User: The target is an HTH iclR-type domain-containing protein from Archaea.

Target sequence: MVNLFLDFLGDNPTTRLLEFLITGREFDYSLTDMAKNAGIGWSTIHRILPRLIKQKIVVETREIGRAKLFKLNQKNEEVKKLIELYDGLLAKQLEQIKEKNLLVAAK

Starting minibinder: SQEEVEQQILEMIEALIELAKLLKEMEENPEDVSEEEIEELEQQIKEFMEKIVAEIKEFGSWILLKYFIVQAGRYSNPSLMNYIKKLRFEIQ

Here is the predicted structure of the unmutated complex.
Amino acid sequence: MVNLFLDFLGDNPTTRLLEFLITGREFDYSLTDMAKNAGIGWSTIHRILPRLIKQKIVVETREIGRAKLFKLNQKNEEVKKLIELYDGLLAKQLEQIKEKNLLVAAK
Amino acid sequence: SQEEVEQQILEMIEALIELAKLLKEMEENPEDVSEEEIEELEQQIKEFMEKIVAEIKEFGSWILLKYFIVQAGRYSNPSLMNYIKKLRFEIQ
Repeated sequence: MVNLFLDFLGDNPTTRLLEFLITGREFDYSLTDMAKNAGIGWSTIHRILPRLIKQKIVVETREIGRAKLFKLNQKNEEVKKLIELYDGLLAKQLEQIKEKNLLVAAK
Repeated sequence: SQEEVEQQILEMIEALIELAKLLKEMEENPEDVSEEEIEELEQQIKEFMEKIVAEIKEFGSWILLKYFIVQAGRYSNPSLMNYIKKLRFEIQ
């Protein structure tokens, strides 16, 4: 499995968007960028993003021209817990890769 | 081999993180370094990021890409962070 976060939580448009935003937690994105890179439909992101904003999981950061930009709200306590889960799963996967590579190199 | 390439990319990412930390330290202690030295290191880091992302793209590892984005984003200054964002969208 390539994506432990989605395997753990289930693979749906909301978890795909969260996974994308958590990976790029330091950046903001337009609606178009989020839909394209999370692999979710235009109508779908218009449905789910407002709920995430209402829950303070995502925040609007700035507006460039007519494009609004959005970012994961790292101040939100529930978001902090999601980040911890994501980082733990990623670290586990990286440890498995490093252990395998060390065994191969030792041969 | 595939495992040797994975290890090489991991080592490149770890080296990049150390360079990003050094750049941040230099920026926070400007009395120890010239502005030209800071600019030169920043450019070298951007070029190194390009090489790392190119290697990840050729290898095809989403895990290494995520690790790169998370770690590089954590330790990079604002200019480098904008560059990481650019590289992320180009790798699609």

Model: All structures and binding outcomes here are computed predictions, not measurements.

User: What does Glu3→Leu do to the binder?

Model: Predicted affinity is essentially unchanged. In the binder's first helix, Glu3 rests against target Lys100 and Val104, whereas leucine meets target Asn101. Trading these contacts brings no advantage, so the starting design remains the baseline.

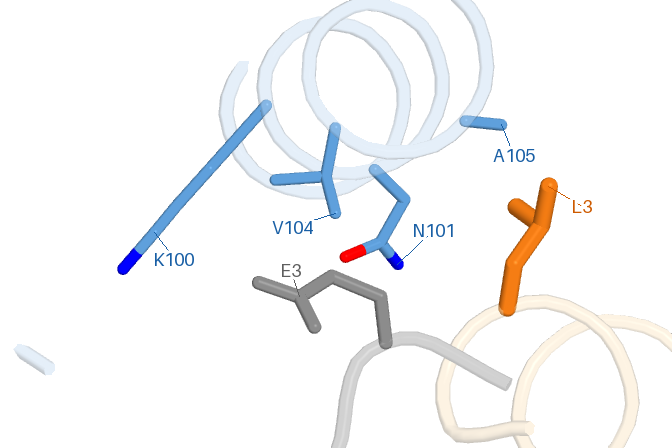
Glu3→Leu, with the old side chain in gray, the new one in orange, and target Lys100, Asn101, Val104 and Ala105 in blue. Throughout, dashed lines are the polar contacts of just the one model drawn; some don't hold up in repeat predictions, and the text doesn't count them.

User: And Glu3→Asn?

Model: The calculation has no real preference. Asparagine hydrogen-bonds to target Lys100 but gives up target Val104, and the baseline keeps Glu3.

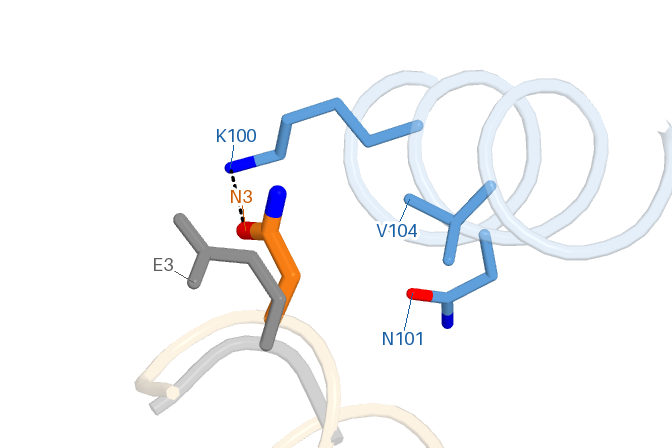
Glu3→Asn beside target Lys100, Asn101 and Val104.

User: What about Glu3→Thr?

Model: This mutant is also level with the baseline and is not kept. Threonine touches target Asn101 and Val104. Since charged, polar and hydrophobic side chains fare alike, position 3 seems to contribute little.

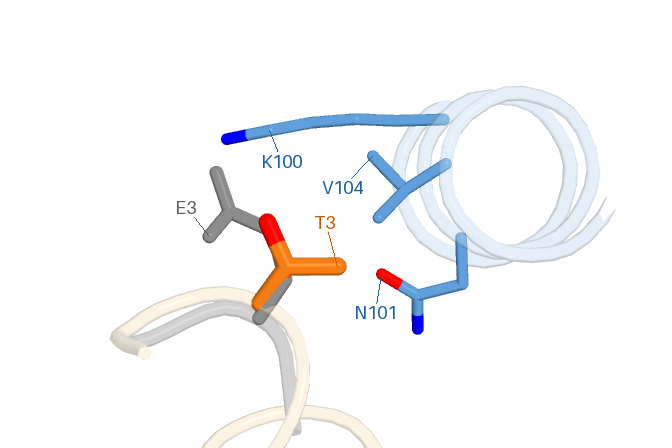
Glu3→Thr near target Lys100, Asn101 and Val104.

User: How does Glu6→Val fare?

Model: Predicted affinity rises, and Val6 joins the baseline. The first-helix glutamate only grazes target Ile97 and Asn101, while valine settles against Ile97. A hydrophobic partner probably suits that isoleucine better than a carboxylate does, enough to outweigh binder Gln7 losing contact with target Asn101.

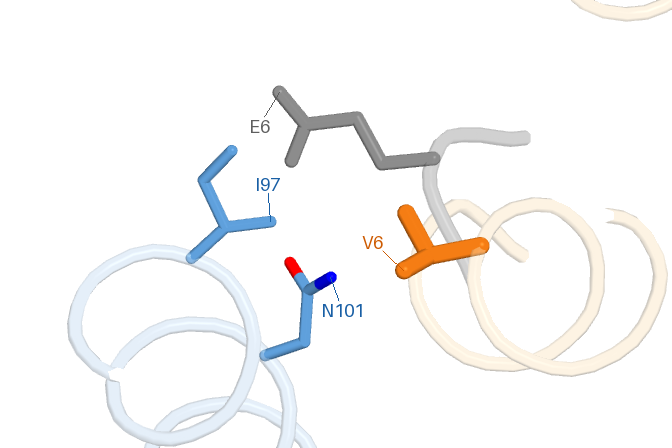
Glu6→Val with target Ile97 and Asn101.

User: What happens with Gln2→Arg?

Model: The mutant is predicted to bind more tightly and becomes the baseline. Near the start of the binder, Gln2 hardly reaches target Asn101, but arginine lies against it. The extra reach may explain the gain, although binder Arg74 loses its salt bridge to target Asp87.

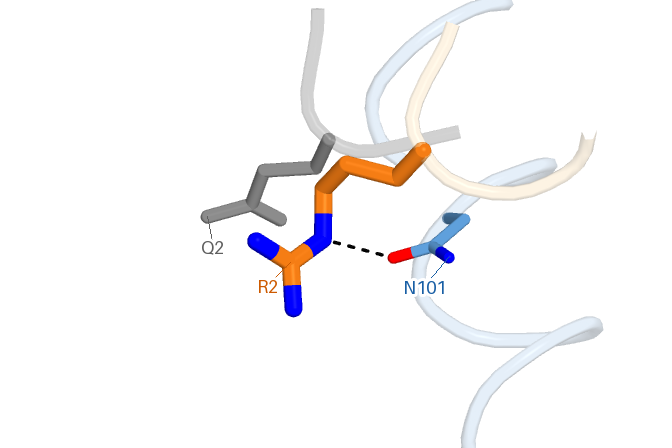
Gln2→Arg beside target Asn101.

User: And Lys66→Val?

Model: It is strongly disfavored by the calculation. Lys66, in the binder's third helix, forms a salt bridge with target Glu19 and leans on target Thr23. With valine, no reliable binding arrangement emerges, plausibly because a short, uncharged side chain cannot replace that bridge.

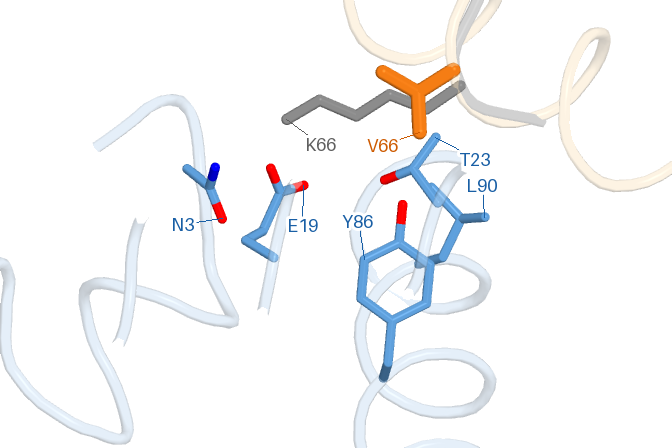
Lys66→Val laid onto the baseline's pose, with target Glu19, Thr23, Tyr86 and Leu90.

User: What does Arg2→Tyr do?

Model: Predicted affinity falls, so Arg2 stays. Tyrosine contacts target Ile97 instead of Asn101. A long, flexible polar side chain that reaches the asparagine may suit this spot better than a ring.

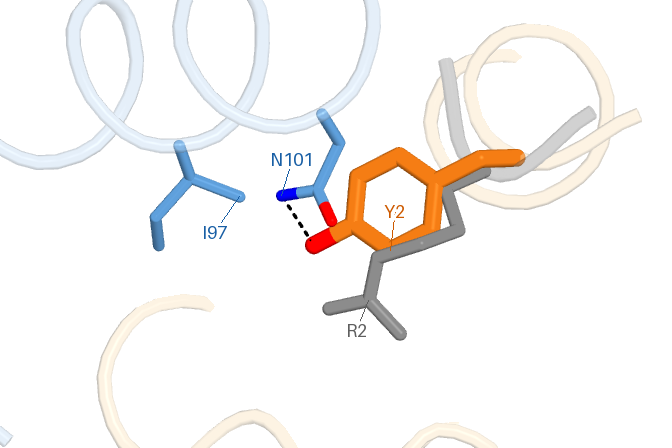
Arg2→Tyr with target Ile97 and Asn101.

User: How about Ile63→Leu?

Model: This mutant is predicted to bind much more weakly. From the third helix, Ile63 nestles against target Gln93, Leu94 and Ile97. Leucine loses Leu94 and picks up target Met1 and Leu90, while binder Arg88 gains a hydrogen bond to the backbone of target Phe20. Isoleucine and leucine are the same size, so where they branch probably matters.

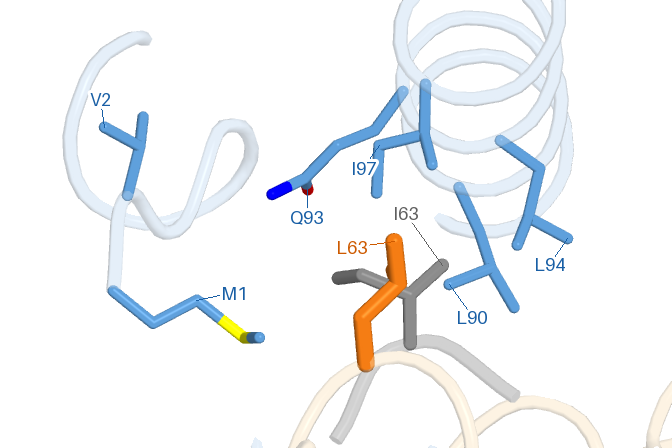
Ile63→Leu among target Met1, Leu90, Gln93, Leu94 and Ile97.

User: And Ile69→Trp?

Model: The calculation disfavors it. Both side chains at this third-helix position touch target Thr23, so the large ring adds bulk without finding a new partner. The contacts alone do not explain the loss.

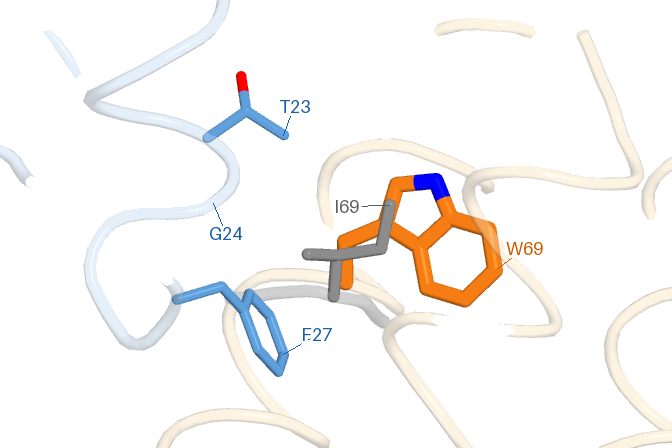
Ile69→Trp near target Thr23, Gly24 and Phe27.

User: What comes of Ile63→Phe?

Model: Predicted affinity falls sharply. Phenylalanine keeps isoleucine's partners and adds target Leu90, which binder Val70 now meets too, and binder Arg74 regains its bridge to target Asp87. More contacts need not mean a better fit, and the ring may be the wrong shape here.

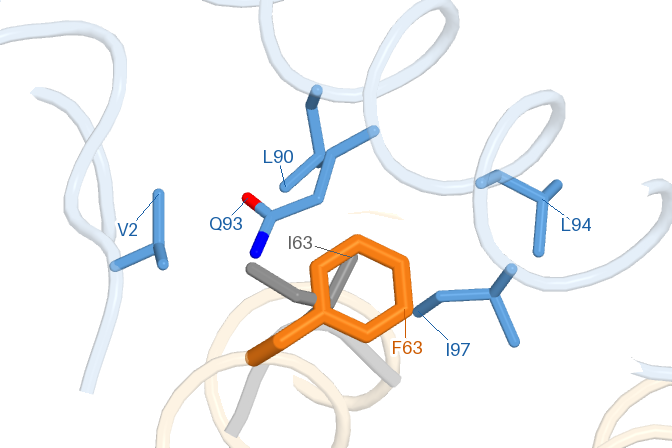
Ile63→Phe among target Leu90, Gln93, Leu94 and Ile97.

User: What about Val70→Ala?

Model: It is heavily disfavored. Val70 sits on the third helix against target Thr23 and Arg25, and with alanine the binder's placement becomes uncertain. The two missing carbons probably supply packing that helps seat this helix.

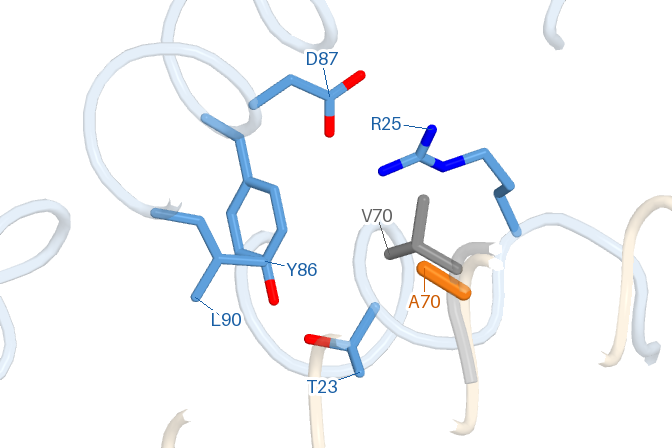
Val70→Ala with target Thr23, Arg25, Tyr86, Asp87 and Leu90.

User: How does Ile63→Val compare?

Model: Predicted affinity holds steady, and the baseline keeps Ile63. Valine retains target Gln93 and Leu94 but loses Ile97. Like isoleucine, and unlike leucine or phenylalanine, it branches at the beta carbon, next to the backbone, which suggests that the site prefers this shape.

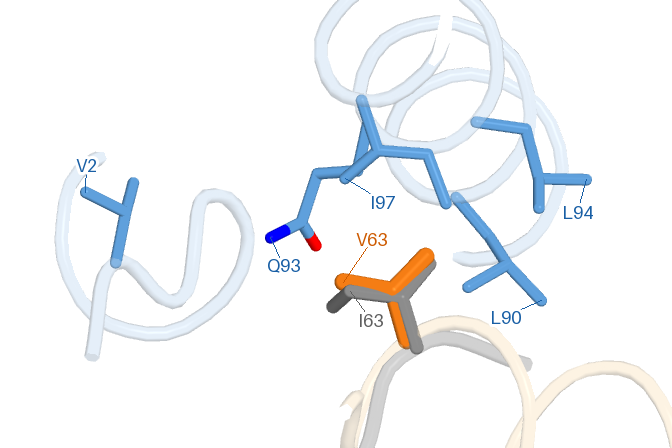
Ile63→Val beside target Gln93, Leu94 and Ile97.

User: And Lys66→Ile?

Model: Far weaker binding is predicted, with no dependable position for the binder on the target. As with valine, the salt bridge to target Glu19 cannot form, and a slightly larger hydrophobic group apparently does not compensate.

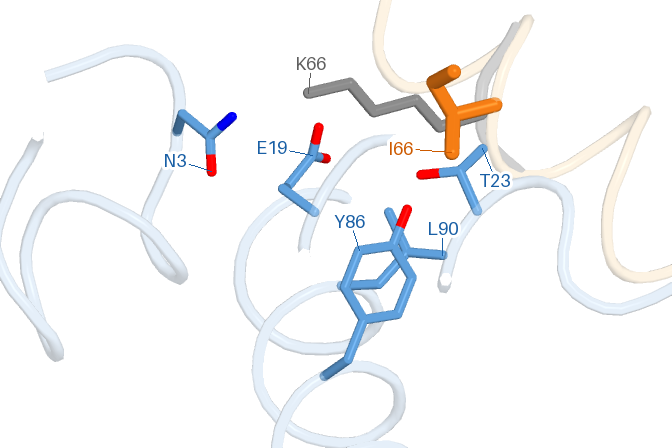
Lys66→Ile laid onto the baseline's pose, with target Glu19, Thr23, Tyr86 and Leu90.

User: What does Phe59→His do?

Model: It lowers predicted affinity. Phe59, in the binder's second helix, rests on target Ile97, whereas histidine makes no consistent target contact. The smaller, more polar ring is likely a poorer match for that hydrophobic side chain.

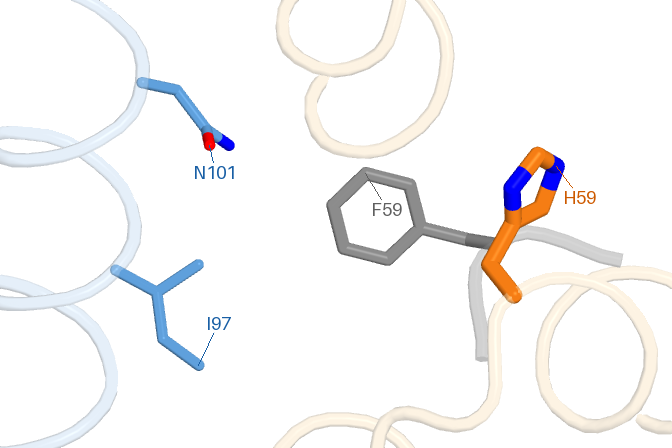
Phe59→His near target Ile97 and Asn101.

User: How about Tyr67→Trp?

Model: The calculation rates the two about equally, so Tyr67 stays. Either ring reaches from the third helix to target Leu90 and Leu94. Binder Lys66 gains contact with Leu90, and binder Arg88 hydrogen-bonds to the backbone of target Phe20, without a net benefit.

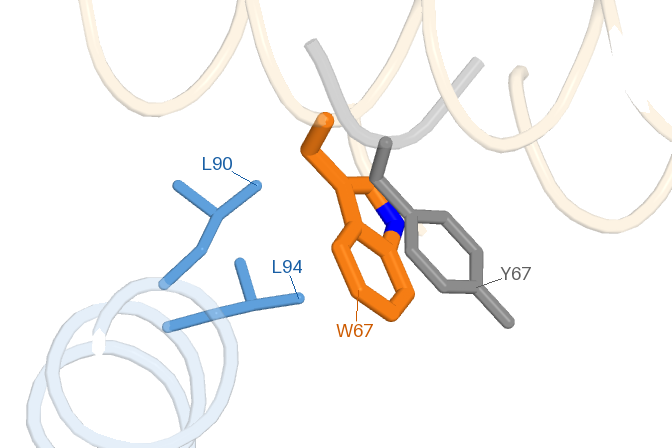
Tyr67→Trp with target Leu90 and Leu94.

User: And Ile63→Arg?

Model: Predicted affinity falls steeply. Where isoleucine fits against target Gln93, Leu94 and Ile97, arginine yields no trustworthy complex. A long, charged side chain is probably hard to accommodate on this largely hydrophobic patch.

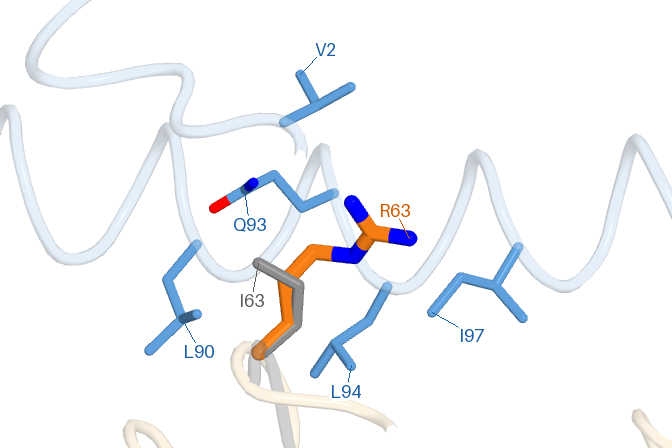
Ile63→Arg among target Leu90, Gln93, Leu94 and Ile97.

User: What happens with Arg88→Trp?

Model: The mutant is predicted to bind much more tightly and becomes the baseline. In the binder's fourth helix, Arg88 touches target Phe20 and Thr23 and hydrogen-bonds to target Tyr29. Tryptophan gives up that bond but lies against all three, along with target Gly24 and Phe27. Binder Ile69 also comes into contact with Phe27. The broad indole ring seems to fill this aromatic-lined site better than a flexible, charged chain.

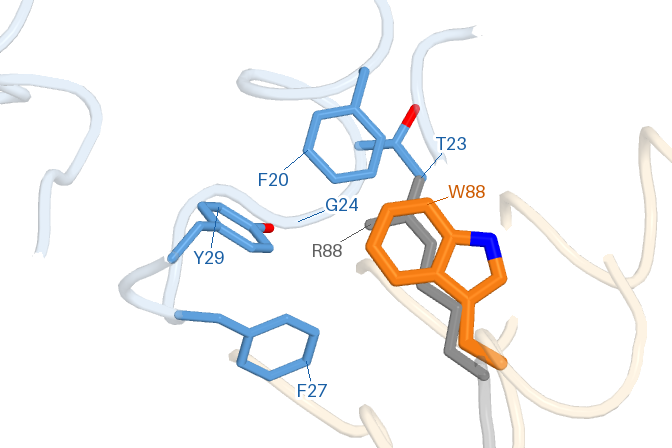
Arg88→Trp with target Phe20, Thr23, Gly24, Phe27 and Tyr29.

User: What about Phe89→Lys?

Model: It is strongly disfavored, and Phe89 stays. This fourth-helix ring covers target Phe20, Tyr29, Asp33 and Asn37. Lysine makes only a salt bridge to Asp33, and binder Ile69 loses target Phe27. The charge pair apparently cannot repay the lost packing.

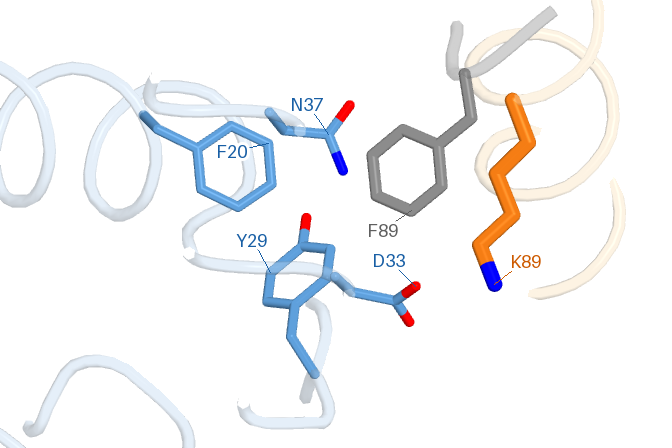
Phe89→Lys with target Phe20, Tyr29, Asp33 and Asn37.

User: Which design is best overall?

Model: Gln2→Arg + Glu6→Val + Arg88→Trp is predicted to bind far more tightly than the starting design, with a confidently modelled interface.

Its sequence: SREEVVQQILEMIEALIELAKLLKEMEENPEDVSEEEIEELEQQIKEFMEKIVAEIKEFGSWILLKYFIVQAGRYSNPSLMNYIKKLWFEIQ

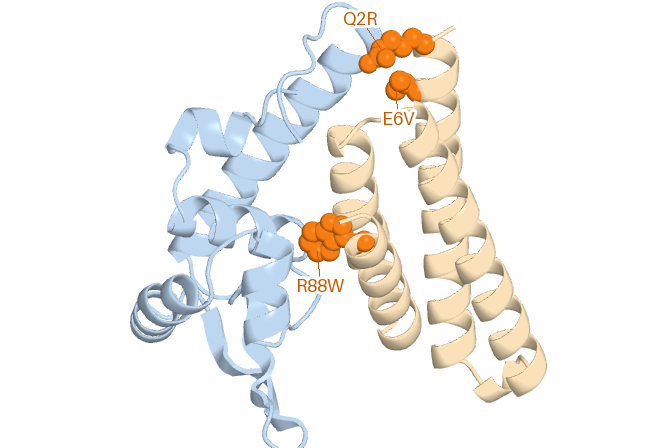
The final complex, with the target in pale blue, the binder in pale orange, and the side chains changed from the start as orange spheres.

User: What does this target want from a binder?

Model: The predictions favor large aromatics at binder positions 88 and 89, tryptophan and phenylalanine respectively, against the target surface around Phe20 and Tyr29. On the third helix, they favor lysine at 66 to pair with target Glu19, and isoleucine at 69 and valine at 70 against target Thr23.

Along the target helix bearing Leu90, Leu94 and Ile97, they favor hydrophobic binder residues: beta-branched isoleucine or valine at 63, tyrosine or tryptophan at 67, phenylalanine at 59 and valine at 6. Arginine is preferred at position 2, while position 3 tolerates varied chemistry.

They argue against trading the charge at 66 for a short hydrophobic group, placing leucine, phenylalanine or arginine at 63, shrinking 70, putting tryptophan at 69 or tyrosine at 2, and replacing the phenylalanines at 59 and 89 with more polar side chains.